Side-chain swaps in a nanobody against a UPF0342 protein

The target is the UPF0342 protein FD14_GL002476 from Lactobacillaceae, possibly a single domain of it. Its modelled binding site is mostly helical, includes a short loop, and mixes polar and hydrophobic side chains.

Target sequence: MADILATAGELRDQLASSEEFTALKAAYDAMKADQTAYDLFKDFQTVQLDLQQKQMQGQQLSEDDMKHAQELANKVGETDLIKALMDHEKGVNDLLAKLNAEITKPIQDLYRN

Starting nanobody (VHH), 117 residues: EVQLVESGGGLVQTGGSLRLSCTASGSIESFYSMGWYRQVPGTQYELVAGIAGIGTITYEDSVKGRFTISRDNAKNTLYLQMNSLKPEDTGMYYCAGKGYLPSYPSWGQGTQVTVSS

Here is the predicted structure of the unmutated complex.
Amino acid sequence: MADILATAGELRDQLASSEEFTALKAAYDAMKADQTAYDLFKDFQTVQLDLQQKQMQGQQLSEDDMKHAQELANKVGETDLIKALMDHEKGVNDLLAKLNAEITKPIQDLYRN
Amino acid sequence: EVQLVESGGGLVQTGGSLRLSCTASGSIESFYSMGWYRQVPGTQYELVAGIAGIGTITYEDSVKGRFTISRDNAKNTLYLQMNSLKPEDTGMYYCAGKGYLPSYPSWGQGTQVTVSS
């Protein structure tokens, strides 16, 4: 079936070879090679995923949850390897946002009228 | 990275209106979802209104029909129009946004809303 999934596979391959993803991967590998930075990033990522899950479920966020997240964000902001990773995450995120806008345009157009 | 700054809070009488703004330092189209939370200090943060995807909107039950969330991509601003305000709406209101990667949400510093009798 010549279909949307075959086209998605080509898009996946282009993403994997893109400058944005290649830069992200290099920054991630550099951070992962530093155990202290890697452990901090994993802690930060876990807390952020927990907050995201509560948000999607409509759950309330505790004051302690937010304080802990802020403390980790501060430590992350002082860590050059993680800051470099986050800069490249922005590049990939912006690309994904543009792709989503293009892919969903027929749906957006349908609901406009 | 992308900073969110809330404004438009203040003191208003019961039955009054306020319009909150959340301005991003970059494009708000980088966020898959955005929303407004409120908190009375010492209590939990409550999701008041959210917007995600191609415009899916969610409201907390107590604000339905009184509050309207919207965004203006050209101005990089998320809005919360609050009408028919009640003392129970008093609190610190925060803007939050979540991007497409499993990374952290962005939060603003908050703006105080106080509704008097």

Numbering runs sequentially along each chain and follows no antibody scheme. All structures and changes in binding described here come from computation, and none is measured in the laboratory. Each variant is made from, and compared with, the best design so far, called the working design.

1. S103A, in CDR3, is expected to give a weaker binder. The serine only grazes target E89, yet with alanine the nanobody cannot be placed reliably on the target. So slight a contact does not explain the loss, and the starting sequence remains the working design.

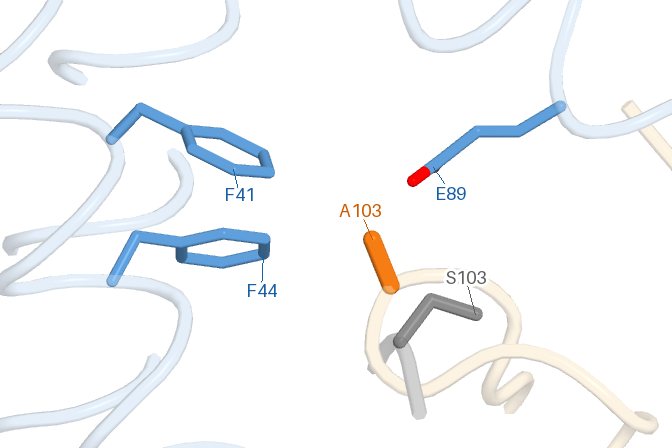
S103A is shown near target F41, F44 and E89, with the old side chain gray, the new one orange and target residues blue. The close-ups each come from a single predicted structure, whose polar contacts are dashed; the text counts only contacts that most of the models share.

2. With S33L in CDR1 and Y104V in CDR3, the prediction is a weaker binder. Neither original residue holds a steady contact with the target, and the variant's placement is uncertain, so the cause is unclear.

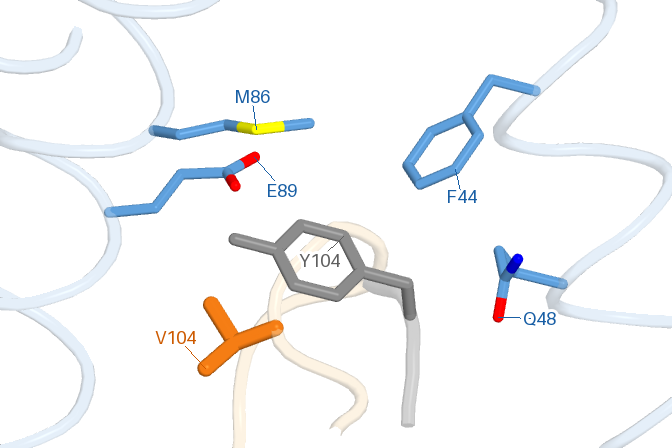
Y104V is overlaid on the working design's pose, near target F44, Q48, M86 and E89.

3. Y32K, I54A and G99R, one swap in each CDR, are expected to make a much weaker binder. Binder I54 rests against target I107, Q108 and Y111, whereas Y32 has no steady partner and G99 just brushes target N93. No dependable complex emerges. Trimming I54 may cost hydrophobic packing, but its share cannot be separated from the others.

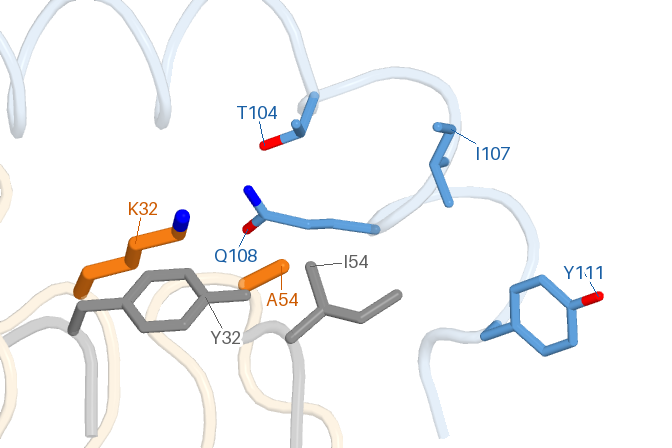
I54A and Y32K appear with target T104, I107, Q108 and Y111.

4. The variant carrying S30N in CDR1 with Y100F and Y104W in CDR3 is expected to be a weaker binder. Binder S30 hydrogen-bonds to target N93 and D94, and binder Y100 lies along target N93, L96, A97 and N100, hydrogen-bonding to the last. The swaps may disturb these polar contacts, though the new arrangement is too uncertain to tell.

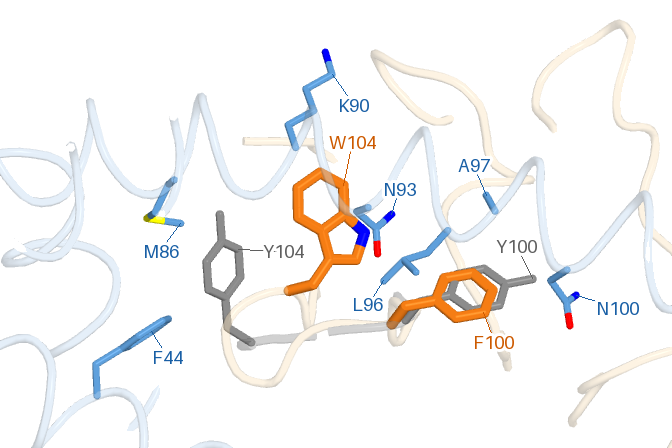
Y100F and Y104W appear with target F44, M86, K90, N93, L96, A97 and N100.

5. Combining K98P, P102K and Y104G in CDR3 gives a much weaker predicted binder. Binder K98 leans on target Q52 and binder P102 skims target Q45 and L49, while the variant has no well-defined placement. Moving a proline and adding a glycine could reshape the loop.

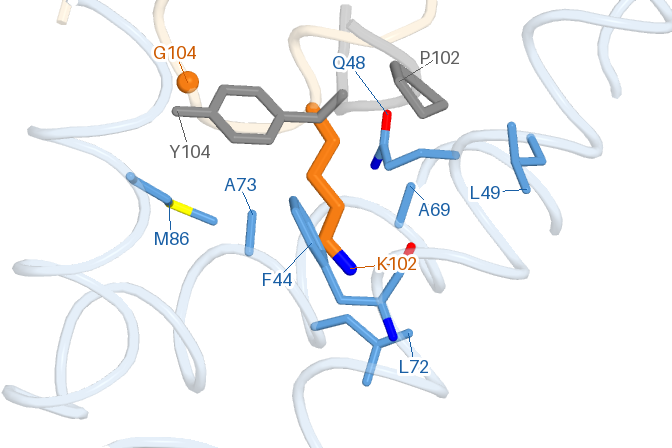
Y104G and P102K are overlaid on the working design's pose, near target F44, Q48, L49 and M86.

6. S30R in CDR1, with L101M and P105Y in CDR3, is expected to give a stronger binder. R30 keeps the backbone hydrogen bond to target N93 and forms a salt bridge with target D94, where serine made a hydrogen bond. M101 covers target E89, V92 and N93 as leucine did, adding a backbone bond to N93. Position 105 trades packing against target Q48 for a hydrogen bond to target Q55. Charge pairing and tyrosine's longer reach are plausible contributors, though neither is isolated. All three swaps enter the working design.

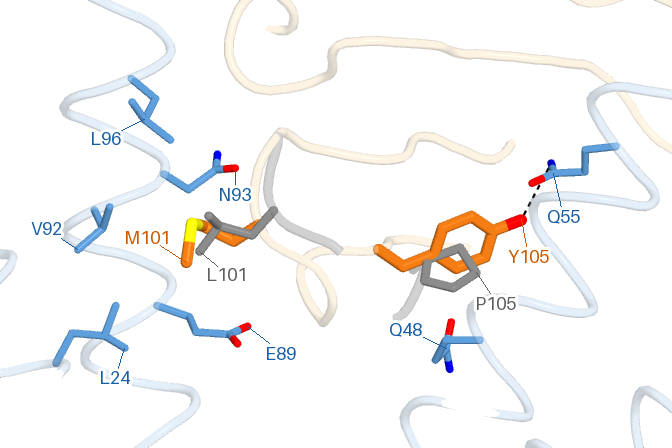
L101M and P105Y appear with target Q48, Q55, E89, V92, N93 and L96.

7. A weaker binder is expected from P102Y in CDR3. Like the proline, the tyrosine makes only glancing contact near target Q45. Meanwhile, binder framework residues Y37 and Q44 lose their packing against target L61, which suggests that the larger ring shifts the nanobody. Proline stays.

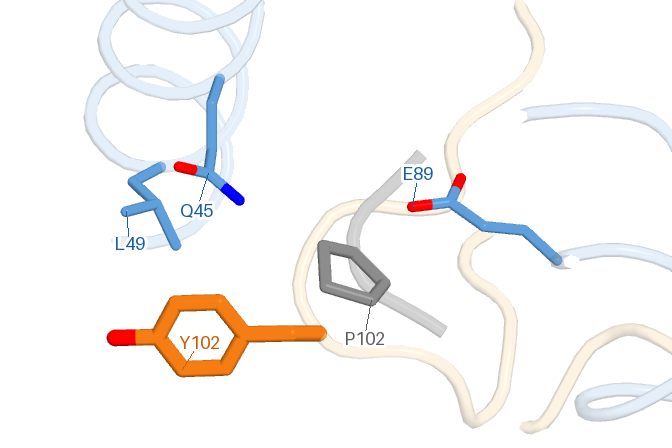
P102Y appears with target Q45, L49 and E89.

8. The CDR3 pair M101L and S103A is expected to make a stronger binder. The restored leucine keeps methionine's contacts. Position 103 leaves target M86 and E89 to settle against target Q45 and L49, where a methyl group may fit well. S103A alone is unfavorable in variant 1, so its effect may depend on the surrounding sequence, or the gain may come from leucine. Both swaps are carried forward.

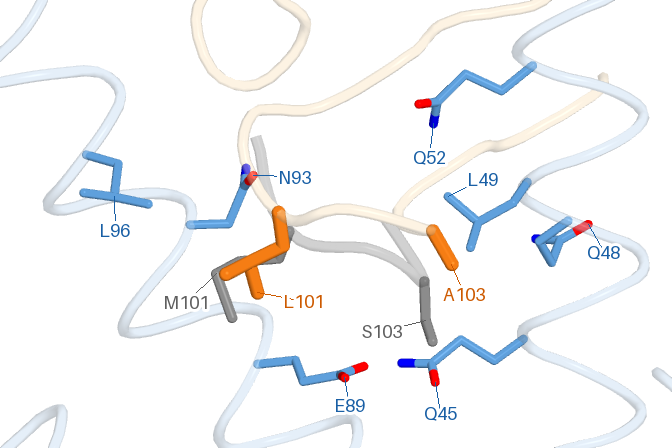
M101L and S103A appear with target Q45, L49, E89, N93 and L96.

9. With K98S in CDR3, the nanobody is expected to be a much stronger binder. Lysine lies against target Q52 and M56, whereas serine hydrogen-bonds to Q52. New backbone hydrogen bonds also link binder L101 to target Q52, and binder A103 to target Q48 and Q52, although binder Y105 loses one to Q48. The short polar side chain probably lets the loop close around Q52. The working design adopts S98.

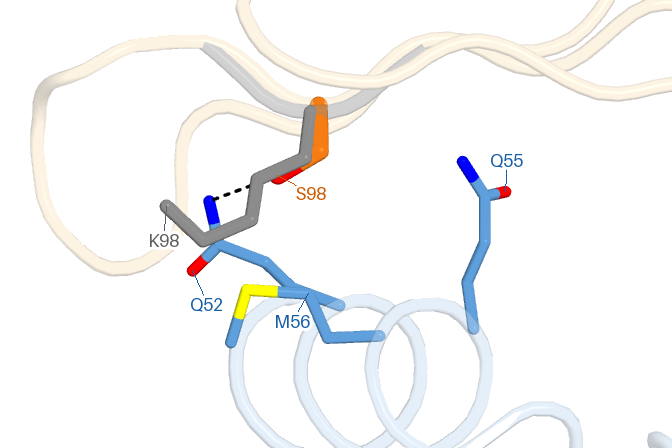
K98S appears with target Q52, Q55 and M56.

10. R30S, S98L and Y105P together yield a much weaker predicted binder. They remove the side chains that form the salt bridge to target D94 and the hydrogen bonds to target Q52 and Q55. The Y105 ring, by now lying along target Q48, L51, Q52 and Q55, goes too. The variant cannot be placed reliably, and any of these losses could be responsible.

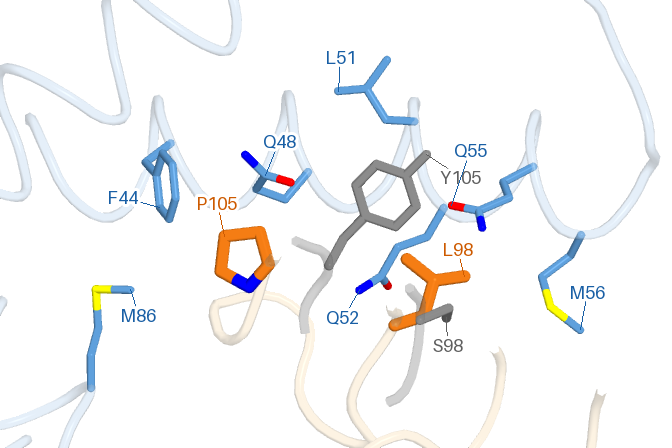
Y105P and S98L appear with target Q48, L51, Q52, Q55 and M56.

11. For M34H in CDR1 with G97S and Y100F in CDR3, the expectation is a much weaker binder. Positions 34 and 97 only brush target Q55 before and after, and F100 preserves tyrosine's contacts. Elsewhere, binder A103 loses its backbone bond to target Q48 and binder Y104 leaves target E89, while other contacts form. These mixed changes do not readily explain so large a drop.

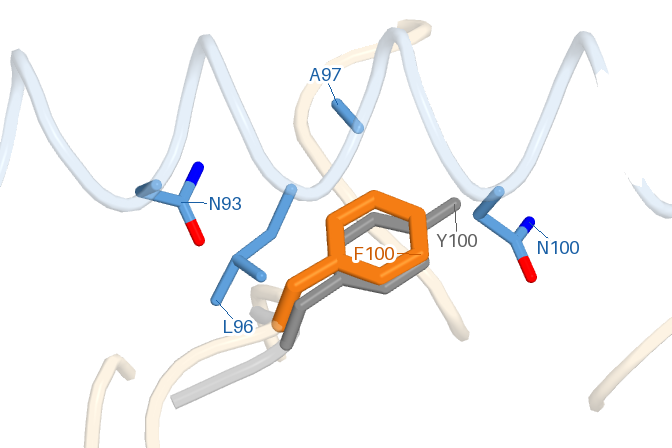
Y100F appears with target N93, L96, A97 and N100.

12. Y104D is expected to produce a much weaker binder. Although it has no steady contact at the start, binder Y104 now rests on target E89, K90 and N93 and makes a backbone hydrogen bond to target Q52. Aspartate leaves the complex ill-defined, perhaps because it removes the ring and brings negative charge toward E89.

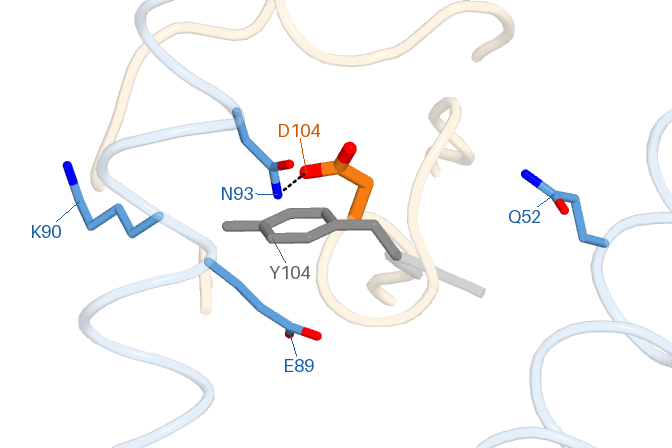
Y104D appears with target Q52, E89, K90 and N93.

13. A much weaker binder is predicted when CDR3 carries G99Q, L101T and Y104L. Binder L101 nestles against target E89, V92, N93 and L96, a partly hydrophobic patch that threonine would probably fill poorly. The loop also loses the Y104 ring and a flexible glycine. With no trustworthy model of the complex, these effects remain entangled.

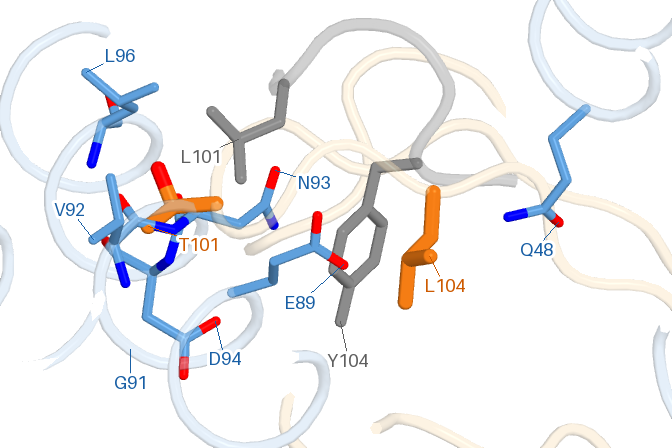
L101T and Y104L are overlaid on the working design's pose, near target E89, V92, N93 and L96.

14. The variant with A103T and Y105P is expected to be a much weaker binder. Both original residues lie on the target helix running from Q45 to Q55, and no reliable placement survives their replacement. Branched threonine may crowd alanine's space, while proline cannot supply tyrosine's hydrogen bond to target Q55.

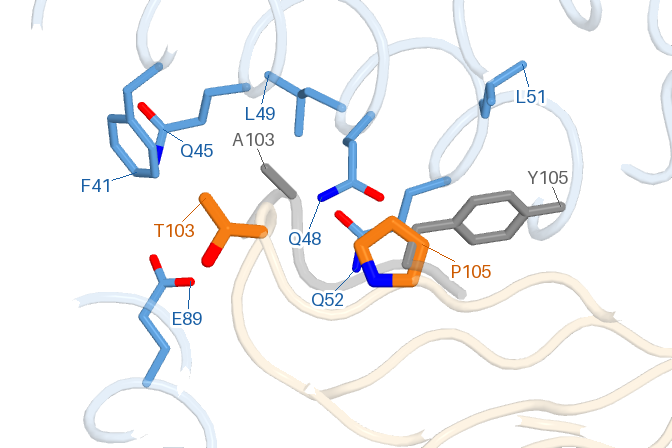
A103T and Y105P are overlaid on the working design's pose, near target Q45, Q48, L49, L51 and Q52.

15. G35P in CDR1 with Y104E in CDR3 is predicted to make a much weaker binder. P35 presses against target Q55, which glycine only skims. E104 retains the backbone bond to target Q52 but loses the ring's packing and sits near the like charge of target E89. Binder S98 and A103 also lose their hydrogen bonds to Q52. Repulsion and backbone strain from proline may both contribute.

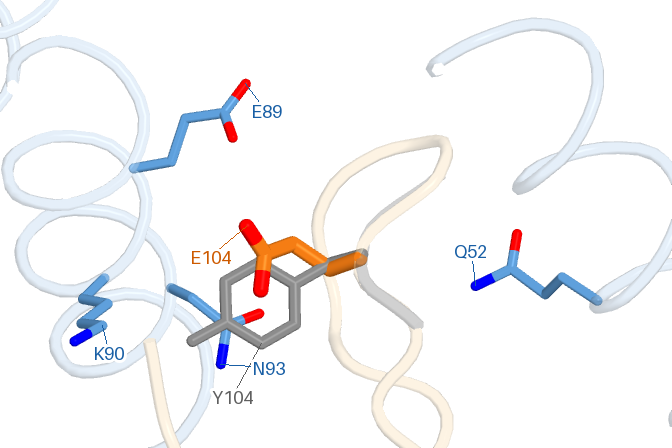
Y104E appears with target Q52, E89, K90 and N93.

16. From Y100G, a much weaker binder is expected. Glycine removes the ring that covers target L96, A97 and N100, and the nanobody's position becomes uncertain. Lost packing and a looser CDR3 are both likely causes.

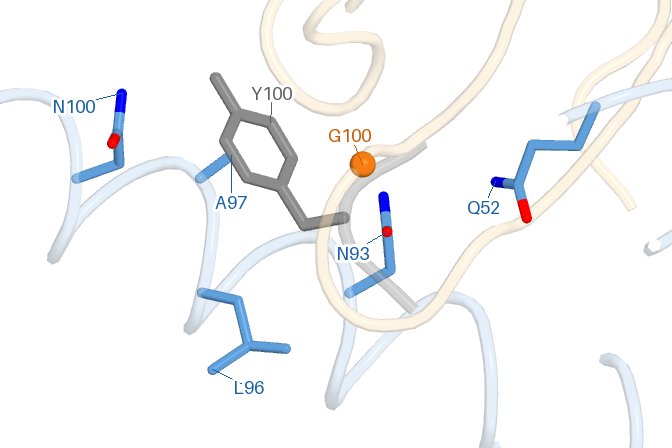
Y100G is overlaid on the working design's pose, near target Q52, N93, L96, A97 and N100.

17. The Y104S variant is expected to be a much weaker binder. Serine scarcely reaches target Q48, Q52 and N93, and the packing against target E89 and K90 disappears. Because serine is neutral, repulsion alone cannot explain the results at this position, and the ring itself appears to matter.

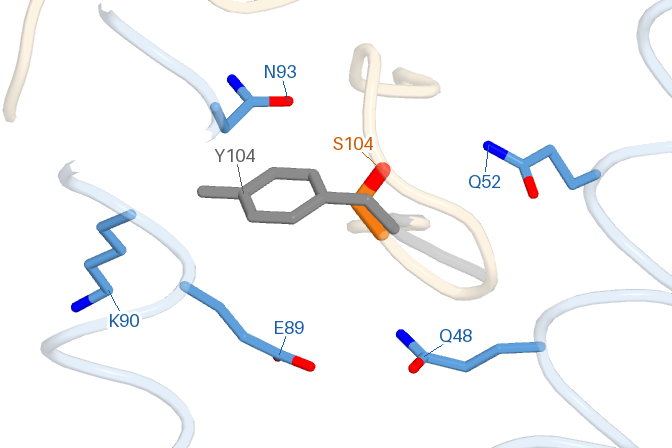
Y104S appears with target Q48, Q52, E89, K90 and N93.

The best design overall is variant 9, which differs from the start by S30R, K98S, S103A and P105Y. It is expected to be a much stronger binder than the starting nanobody, and its interface is modelled with confidence.

Final sequence: EVQLVESGGGLVQTGGSLRLSCTASGSIERFYSMGWYRQVPGTQYELVAGIAGIGTITYEDSVKGRFTISRDNAKNTLYLQMNSLKPEDTGMYYCAGSGYLPAYYSWGQGTQVTVSS

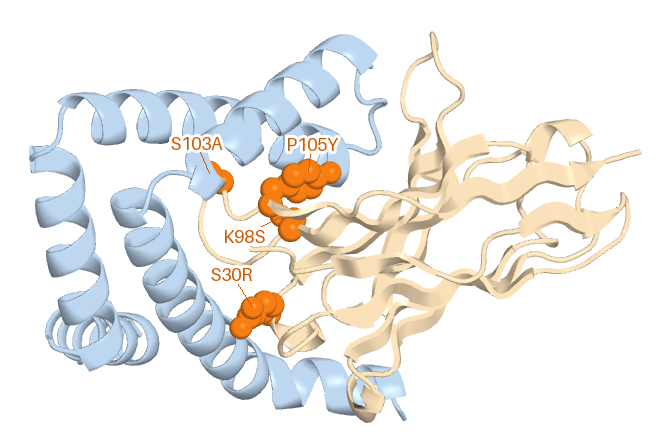
The final complex shows the target in pale blue and the binder in pale orange, with side chains that differ from the start as orange spheres.

Against this target, the predictions favor a CDR3 that engages both the helix around target Q52 and the helix around target N93. The clearest gain comes from a small hydrogen-bonding serine at binder position 98, which accompanies backbone bonds from the loop to Q52. Large rings at binder positions 100 and 104, tyrosine in both cases, pack along the N93 helix. With support only from combined swaps, the predictions also favor a binder with arginine at 30 opposite target D94, leucine at 101 on target V92 and L96, alanine at 103 beside target L49, and tyrosine at 105 reaching target Q55. Binder framework residues Y37, Y45 and W107, never varied, add aromatic packing around target L61 and M66, while binder I54 meets target Y111. The changes to avoid are stripping the ring from binder position 100 or 104, placing a bulky ring at 102 and, probably, putting a long side chain at 98 or an acidic one near target E89.